Interviewer: The target is a DUF6794 domain-containing protein from Candidatus Accumulibacter: MKQKQWPATIDEAVGVVIATLSEEDKATISAMAESELIGLHMGLGAWIRNNLGLWSGNRSLLESTGAPNADDASMVIVEAVWERLREMVPKVH

The starting binder is an antibody Fv: VH: EVQLVESGGGLVQPGGSLRLSCAASGFTFSDAYMNWVRQAPGKGLEWVSWINGDGTEIYYADSVKGRFTISRDNAKNSLSLQMNSLRDEDTAVYYCARIPNSSPLDWIDVWGQGTTVTVSS VL: DIQMTQSPSSVSASVGDRVTITCRASQGISALLAWYQQKPGKAPKFLIYAASNLVSGVPSRFSGSGSGTDFTLTISSLQPEDFATYYCLQKGSNPYTFGGGTKVEIK

In silico complex, binder last:
């Protein structure tokens, strides 16, 4: 997803990211403490910034995050991915 | 088949400048994130710099910030490191290293053989 | 900066021995750690990613474990070609940092 078909909202971006992550990556992220999420800035964060157009004119997504810049916007999306992955963990009854 | 070949190392005096190059082949260069990593004689590895696929995002280690400039020319499959105001502690083998960016959590997977920079009076 | 403390700094062992190398991070990095092998005069070679995943083509005698702050690389039966220095790399924070290295010498 390189240009003009970028997600326009946080929820859309989260969906794209989760669809791209391997099961190993999902497990790694969902096991992280909130304080550890900053460690994803140059990993998943960089992927989001560069593949979802936050540097390149995806104003809709940037505005959707409420963040002033691509660095902060990508971290909003990283946290949203993390929260979604934790919600997706199956519960055994 | 993925190859990275560094060049441009040499002997230089303190305060001098040097430009390193890395020739890449065997992969889509513009998709990859690129790094410089250095190793002083008898010492461990130190990360120096990182650049994204189109060159719009760049990070440096604090020890080189303001003195070194990473760049890439995707038409020529070339990564560069301009090193200014060189110091004795910059003496090292400099490696070019790839992150293929095929996954959001990718890793440095391929290294060049290195080029040696010696900063000495 | 996250400091990576790698131990031991060197180890002498015989062919067939089990060798264990550790890295400890100064703060939690989840599983965001890789291991590299470097032979004298050569570039580092990618061994293990995400703490425990073996890179394709790396012999199965290599294994990794750990999460959070404490990580281990194990060579289950040391071979002559395993003489090298081993480095961990964390990417849990910018800047990326390496451990100080562990030199494995064959007796």
């Amino acid at each position: 997803m390189k240009q003009k078909q970028w997600p326009a909202t946080i929820d859309e971006a989260v969906g794209v990211v989760i669809a791209t992550l391997s099961e190993e990556d999902k497990a790694t992220i969902s096991a992280m403490a909130e304080s550890e999420l900053i460690g994803l800035h140059m990993g998943l964060g960089a992927w989001i910034r560069n593949n979802l157009g936050l540097w390149s004119g995806n104003r809709s997504l940037l505005e959707s995050t409420g963040a002033p810049n691509a660095d902060d916007a990508s971290m909003v999306i990283v946290e949203a991915v993390w929260e979604r992955l934790r919600e997706m963990v199956p519960k055994v009854h | 088949e993925v190859q990275l070949v560094e060049s441009g190392g040499g002997l230089v005096q303190p305060g001098g400048s040097l430009r390193l190059s890395c020739a890449a082949s065997g992969f889509t260069f513009s998709d990859a994130y690129m790094n410089w990593v250095r190793q002083a004689p008898g010492k461990g590895l130190e990360w120096v710099s990182w650049i994204n696929g189109d060159g719009t995002e760049i990070y440096y280690a604090d020890s080189v910030k303001g003195r070194f400039t990473i760049s890439r020319d995707n038409a020529k499959n070339s990564l560069s490191l301009q090193m200014n105001s060189l110091r004795d502690e910059d003496t090292a083998v400099y490696y070019c290293a790839r992150i293929p960016n095929s996954s959001p959590l990718d890793w440095i997977d391929v290294w060049g053989q290195g080029t040696t920079v010696t900063v000495s009076s | 900066d996250i400091q990576m403390t790698q131990s031991p700094s060197s180890v002498s062992a015989s062919v067939g021995d089990r060798v264990t190398i550790t890295c400890r991070a100064s703060q939690g990095i989840s599983a965001l750690l890789a291991w590299y092998q470097q032979k004298p005069g050569k570039a580092p070679k990618f061994l293990i990613y995400a703490a425990s995943n073996l890179v394709s083509g790396v012999p199965s005698r290599f294994s990794g474990s750990g999460s959070g702050t404490d990580f281990t690389l194990t060579i289950s039966s040391l071979q002559p070609e395993d003489f090298a220095t081993y480095y961990c790399l964390q990417k849990g924070s910018n800047p990326y940092t390496f451990g100080g290295g562990t030199k494995v010498e064959i007796k």

Where does it sit?

Designer: On a mostly helical surface mixing hydrophobic, polar and charged residues. The structures and binding effects, however believable, are computed rather than measured. Antibody positions carry VH or VL, numbered sequentially along each chain; all other residues are the target's.

Interviewer: What does VH N52T/E57V do?

Designer: In CDR-H2, VH Asn52 hydrogen-bonds to Asn50, while VH Glu57 salt-bridges Arg49 and bonds to Trp55. Predicted affinity is far lower. No reliable pose emerges, so lost polar pairing is only a suspected cause.

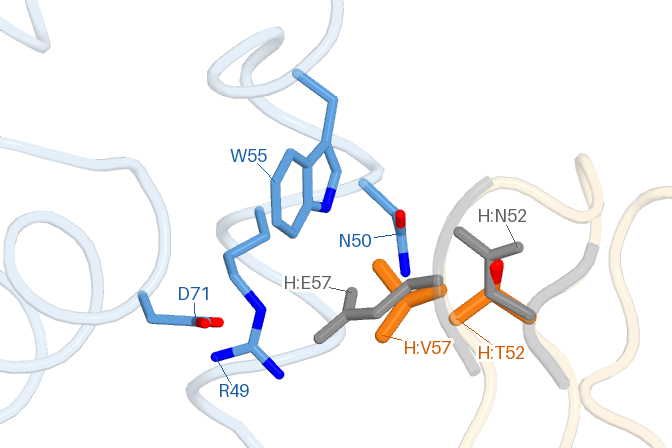
VH N52T/E57V near Arg49, Asn50 and Trp55, with old side chains gray, new ones orange and target residues blue. Each close-up shows one of several predicted models, with close polar atoms joined by dashes; the text follows the consensus of the predictions, so the two can differ.

Interviewer: And VH W50F/L105F?

Designer: VH Trp50 rests on Met42 and Ala46, and VH Leu105, in CDR-H3, on Asp25 and Ile29. This mutant underperforms in silico. VH Phe50 loses Ala46, and VH Phe105 trades Ile29 for Thr28 and Leu40. Either ring may fit less well.

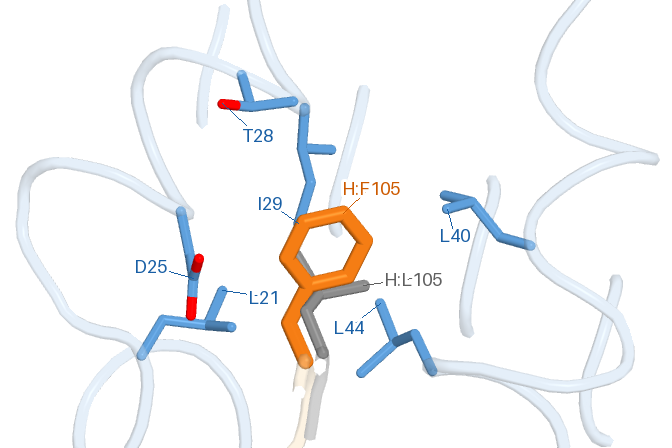
VH L105F among Asp25, Thr28, Ile29 and Leu40.

Interviewer: What about VH E57I/N101Q?

Designer: VH Glu57 pairs with Arg49; VH Asn101 grazes Trp47 and Asn51. Computed binding goes down sharply, leaving the pose uncertain. Isoleucine cannot form the salt bridge, which may contribute.

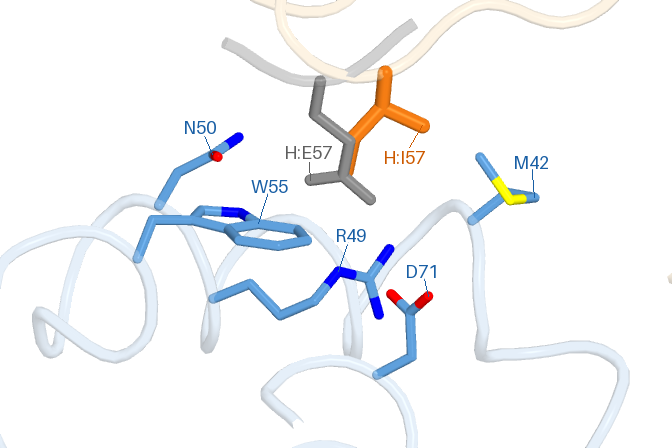
VH E57I near Arg49, Trp55 and Asp71.

Interviewer: VH D106G with VL S30G?

Designer: VH Asp106 has no stable contact; VL Ser30, in CDR-L1, touches Met32. The mutant is far superior by the score and becomes the current lead. The VL Gly30 backbone bonds to Glu36, and VL Leu32 gains Met32 and Leu40. Glycine may let the loops settle closer, but neither mutation can be credited alone.

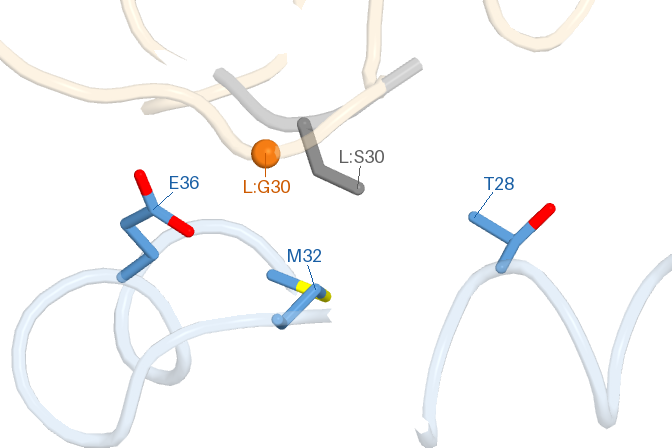
VL S30G beside Met32 and Glu36.

Interviewer: VL P95S, on that background?

Designer: This CDR-L3 proline makes no lasting contact. Predicted affinity is higher, so the mutation joins the current lead. Serine only brushes Met42, but VL Ser93 gains Ile38 packing and a backbone hydrogen bond to His41, while VL Gly92 releases Gly39. Removing proline probably frees the loop to rearrange.

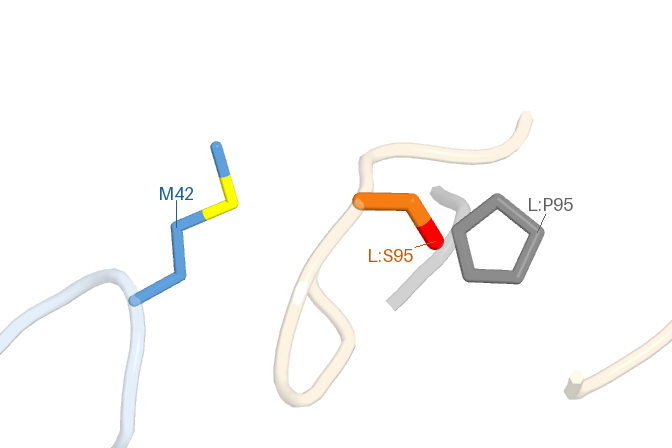
VL P95S near Met42.

Interviewer: And neighbouring VL N94V?

Designer: VL Asn94 now only skims His41 and Met42. Computed binding holds steady. Valine is equally peripheral, and the current lead stays.

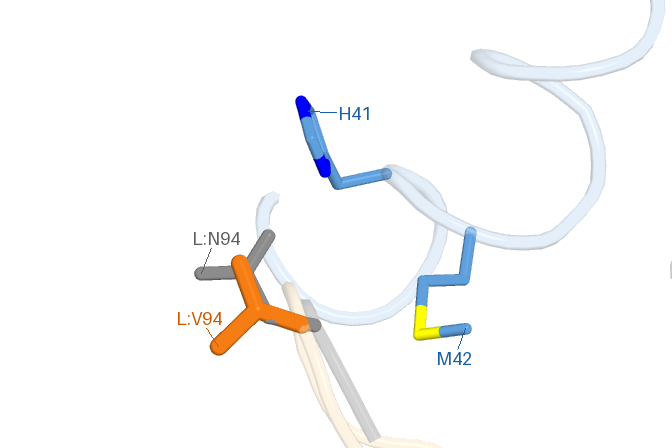
VL N94V beside His41 and Met42.

Interviewer: How about VH E57R with VL Y96W?

Designer: VH Glu57 pairs with Arg49 but lies near the like-charged Asp71; VL Tyr96 contacts Met42. The mutant is inferior by the score. VL Trp96 keeps Met42. VH Arg57 bridges to Asp71, but faces positive Arg49 and loses hydrogen bonds to Asn50 and Trp55, plausibly a poor exchange.

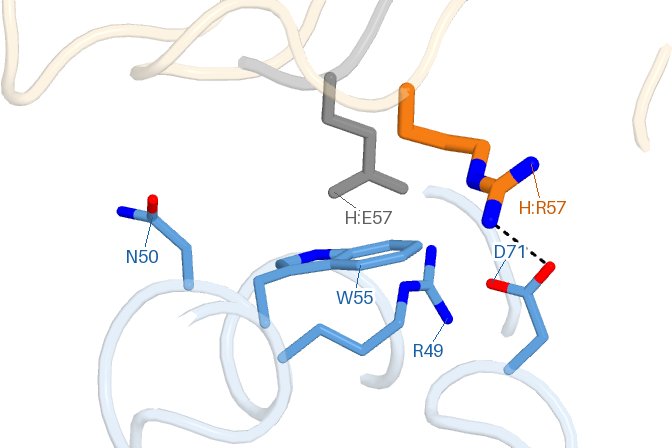
VH E57R with Arg49, Trp55 and Asp71.

Interviewer: VL S95Y?

Designer: VL Ser95 lightly touches Met42. Predicted affinity is similar, and serine stays. Tyrosine hardly engages either, suggesting that the earlier benefit comes from removing proline.

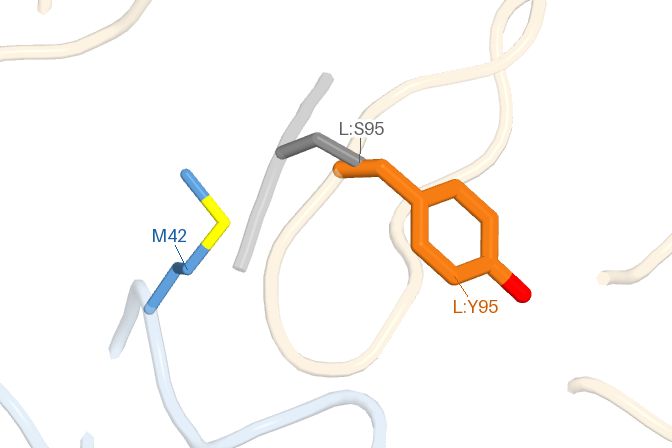
VL S95Y near Met42.

Interviewer: What happens with VL S93Y/N94R?

Designer: VL Ser93 holds Ile38 and His41, while VL Asn94 skims His41 and Met42. The mutant ties with the current lead. Tyrosine lies against Ile38 and His41, and arginine salt-bridges Asp71. The contacts don't explain why nothing is gained.

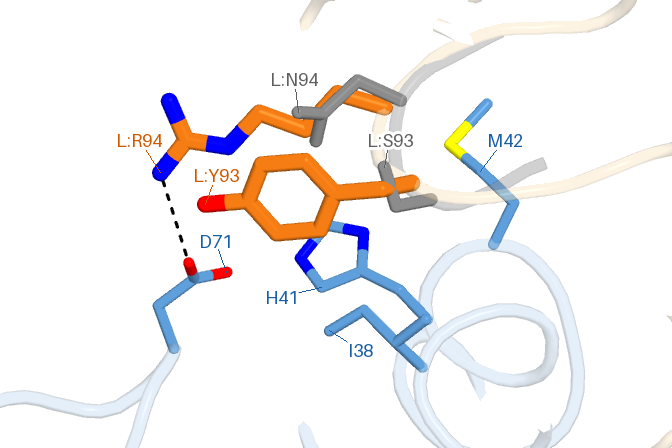
VL S93Y/N94R near Ile38, His41 and Asp71.

Interviewer: VH Y33Q, in CDR-H1?

Designer: VH Tyr33 sits loosely by Ala46, Trp47, Asn50 and Asn51. Computed binding hardly moves. Glutamine also makes only glancing contacts, which may explain the tolerance.

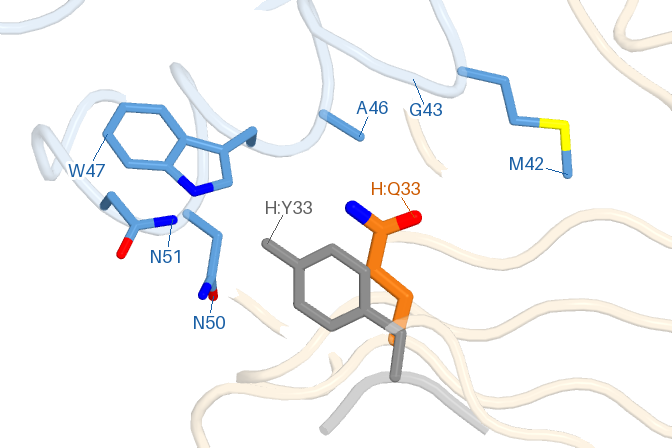
VH Y33Q near Ala46, Trp47 and Asn50.

Interviewer: And VH Y33Q together with VL G28K?

Designer: VL Gly28 just reaches Glu36, and VH Tyr33 is as before. The result is level in silico. Lysine leans on Glu36 without a salt bridge, while hydrogen bonds elsewhere are gained and lost, perhaps cancelling out. Neither mutation is kept.

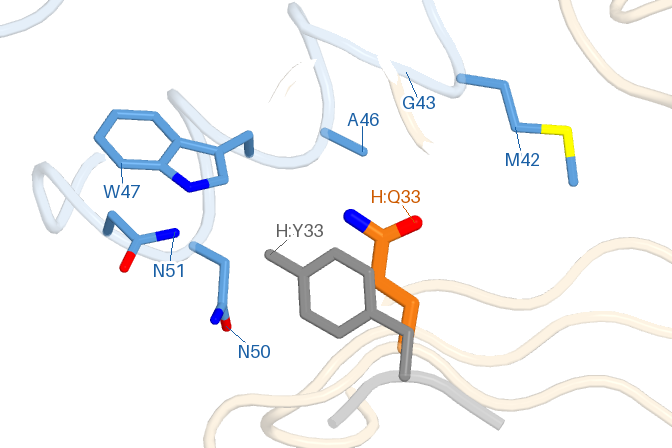
VH Y33Q with Met42, Gly43 and Trp47.

Interviewer: VH N101Q by itself?

Designer: VH Asn101 now bonds to Asn51 and, through its backbone, Trp47. Predicted affinity is essentially unchanged, so asparagine stays. Glutamine's amide retains Asn51. That points to VH E57I as the trouble in the earlier pair, although the background differs.

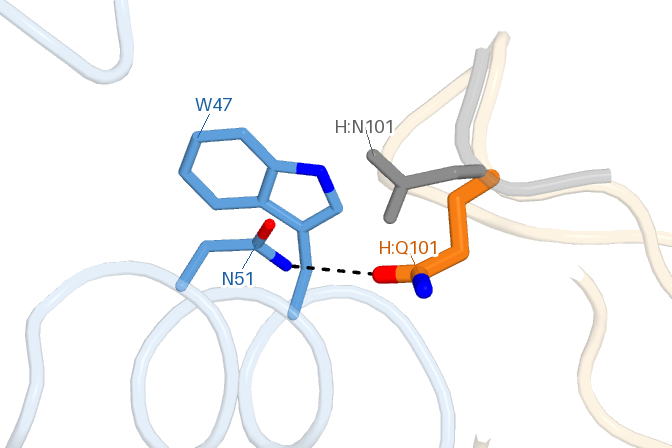
VH N101Q beside Trp47 and Asn51.

Interviewer: What of VH T56V/Y59F?

Designer: VH Thr56 grazes Asn50; VH Tyr59 contacts Met42 and hydrogen-bonds to Arg49. The mutant matches the current lead without replacing it. Valine meets Trp55, and phenylalanine covers His41 and Met42, so added packing may offset lost hydrogen bonding.

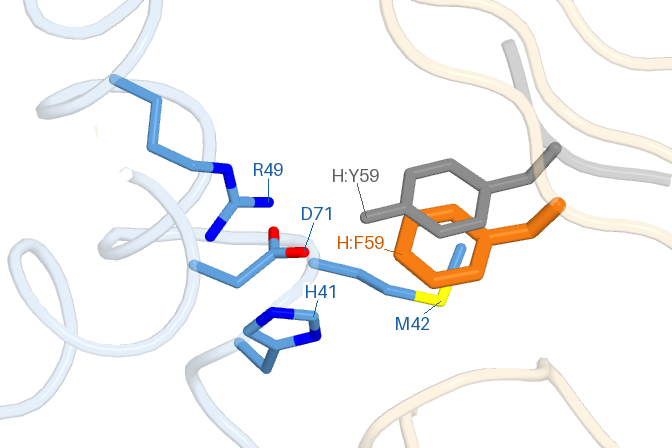
VH Y59F among His41, Met42 and Arg49.

Interviewer: VL I29E/L32Y?

Designer: VL Ile29 brushes Met32 and Glu36, while VL Leu32 nestles against Met32, Gly39 and Leu40. This mutant underperforms heavily in silico. Tyrosine keeps only Leu40, and glutamate lies near acidic Glu36. Poorer packing, repulsion or a disturbed loop could each contribute.

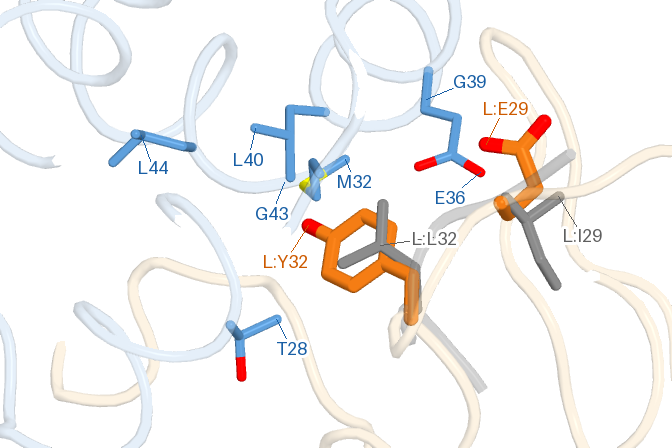
VL I29E/L32Y near Met32, Glu36 and Leu40.

Interviewer: VH G53L/P104L?

Designer: VH Gly53 has no consistent partner; VH Pro104 touches Leu21 and Trp47 and shares a backbone hydrogen bond with Leu44. Computed binding goes up, making this the current lead. VH Leu53 reaches Asn50, while VH Leu104 keeps proline's contacts and adds packing against Thr20 and Leu44. Either leucine, or both, probably fills spare room.

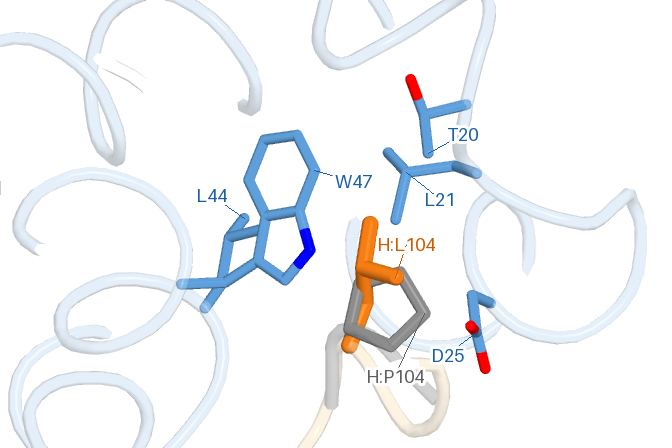
VH P104L among Thr20, Leu21, Leu44 and Trp47.

Interviewer: And VH W50L/N101H?

Designer: VH Trp50 spans Met42 and Ala46; VH Asn101 bonds to Trp47 and Asn51. Predicted affinity is lower. Histidine keeps both partners, but leucine loses Ala46, as phenylalanine does. Tryptophan's breadth may matter, though neither replacement appears alone.

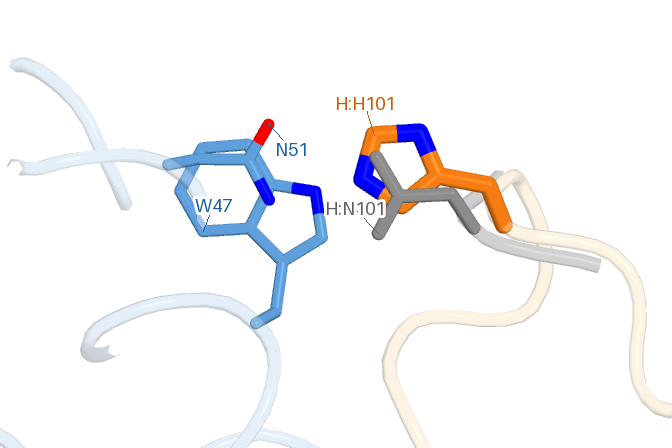
VH N101H beside Trp47 and Asn51.

Interviewer: Which design ranks highest overall?

Designer: The one carrying VH G53L/P104L/D106G and VL S30G/P95S, with predicted affinity far above the start: VH: EVQLVESGGGLVQPGGSLRLSCAASGFTFSDAYMNWVRQAPGKGLEWVSWINLDGTEIYYADSVKGRFTISRDNAKNSLSLQMNSLRDEDTAVYYCARIPNSSLLGWIDVWGQGTTVTVSS VL: DIQMTQSPSSVSASVGDRVTITCRASQGIGALLAWYQQKPGKAPKFLIYAASNLVSGVPSRFSGSGSGTDFTLTISSLQPEDFATYYCLQKGSNSYTFGGGTKVEIK

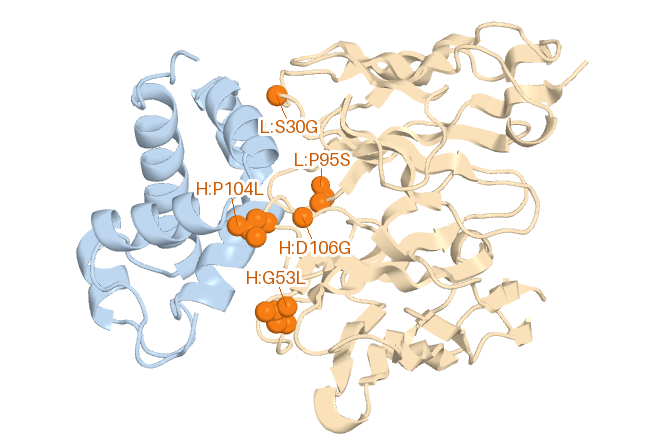
The final complex, target pale blue and binder pale orange, with side chains that differ from the start as orange spheres.

Interviewer: So what does this target want?

Designer: The predictions favor hydrophobic packing along its helices: leucine at VH 104 against Leu21, Leu44 and Trp47, at VH 105 against Ile29, and at VL 32 against Met32 and Leu40, with VH Trp50 and aromatics at VH 59 and VL 96 around Met42. For the polar patch, they favor VH Glu57 facing Arg49, VH Asn52 and VH Leu53 at Asn50, and an amide at VH 101 for Asn51. They also prefer the glycine pair at VH 106 and VL 30, and no proline at VL 95.

They disfavor hydrophobic or positive residues at VH 57, smaller ones at VH 50, aromatics at VH 105 or VL 32, and an acid at VL 29, though each of those cautions rests on paired mutations.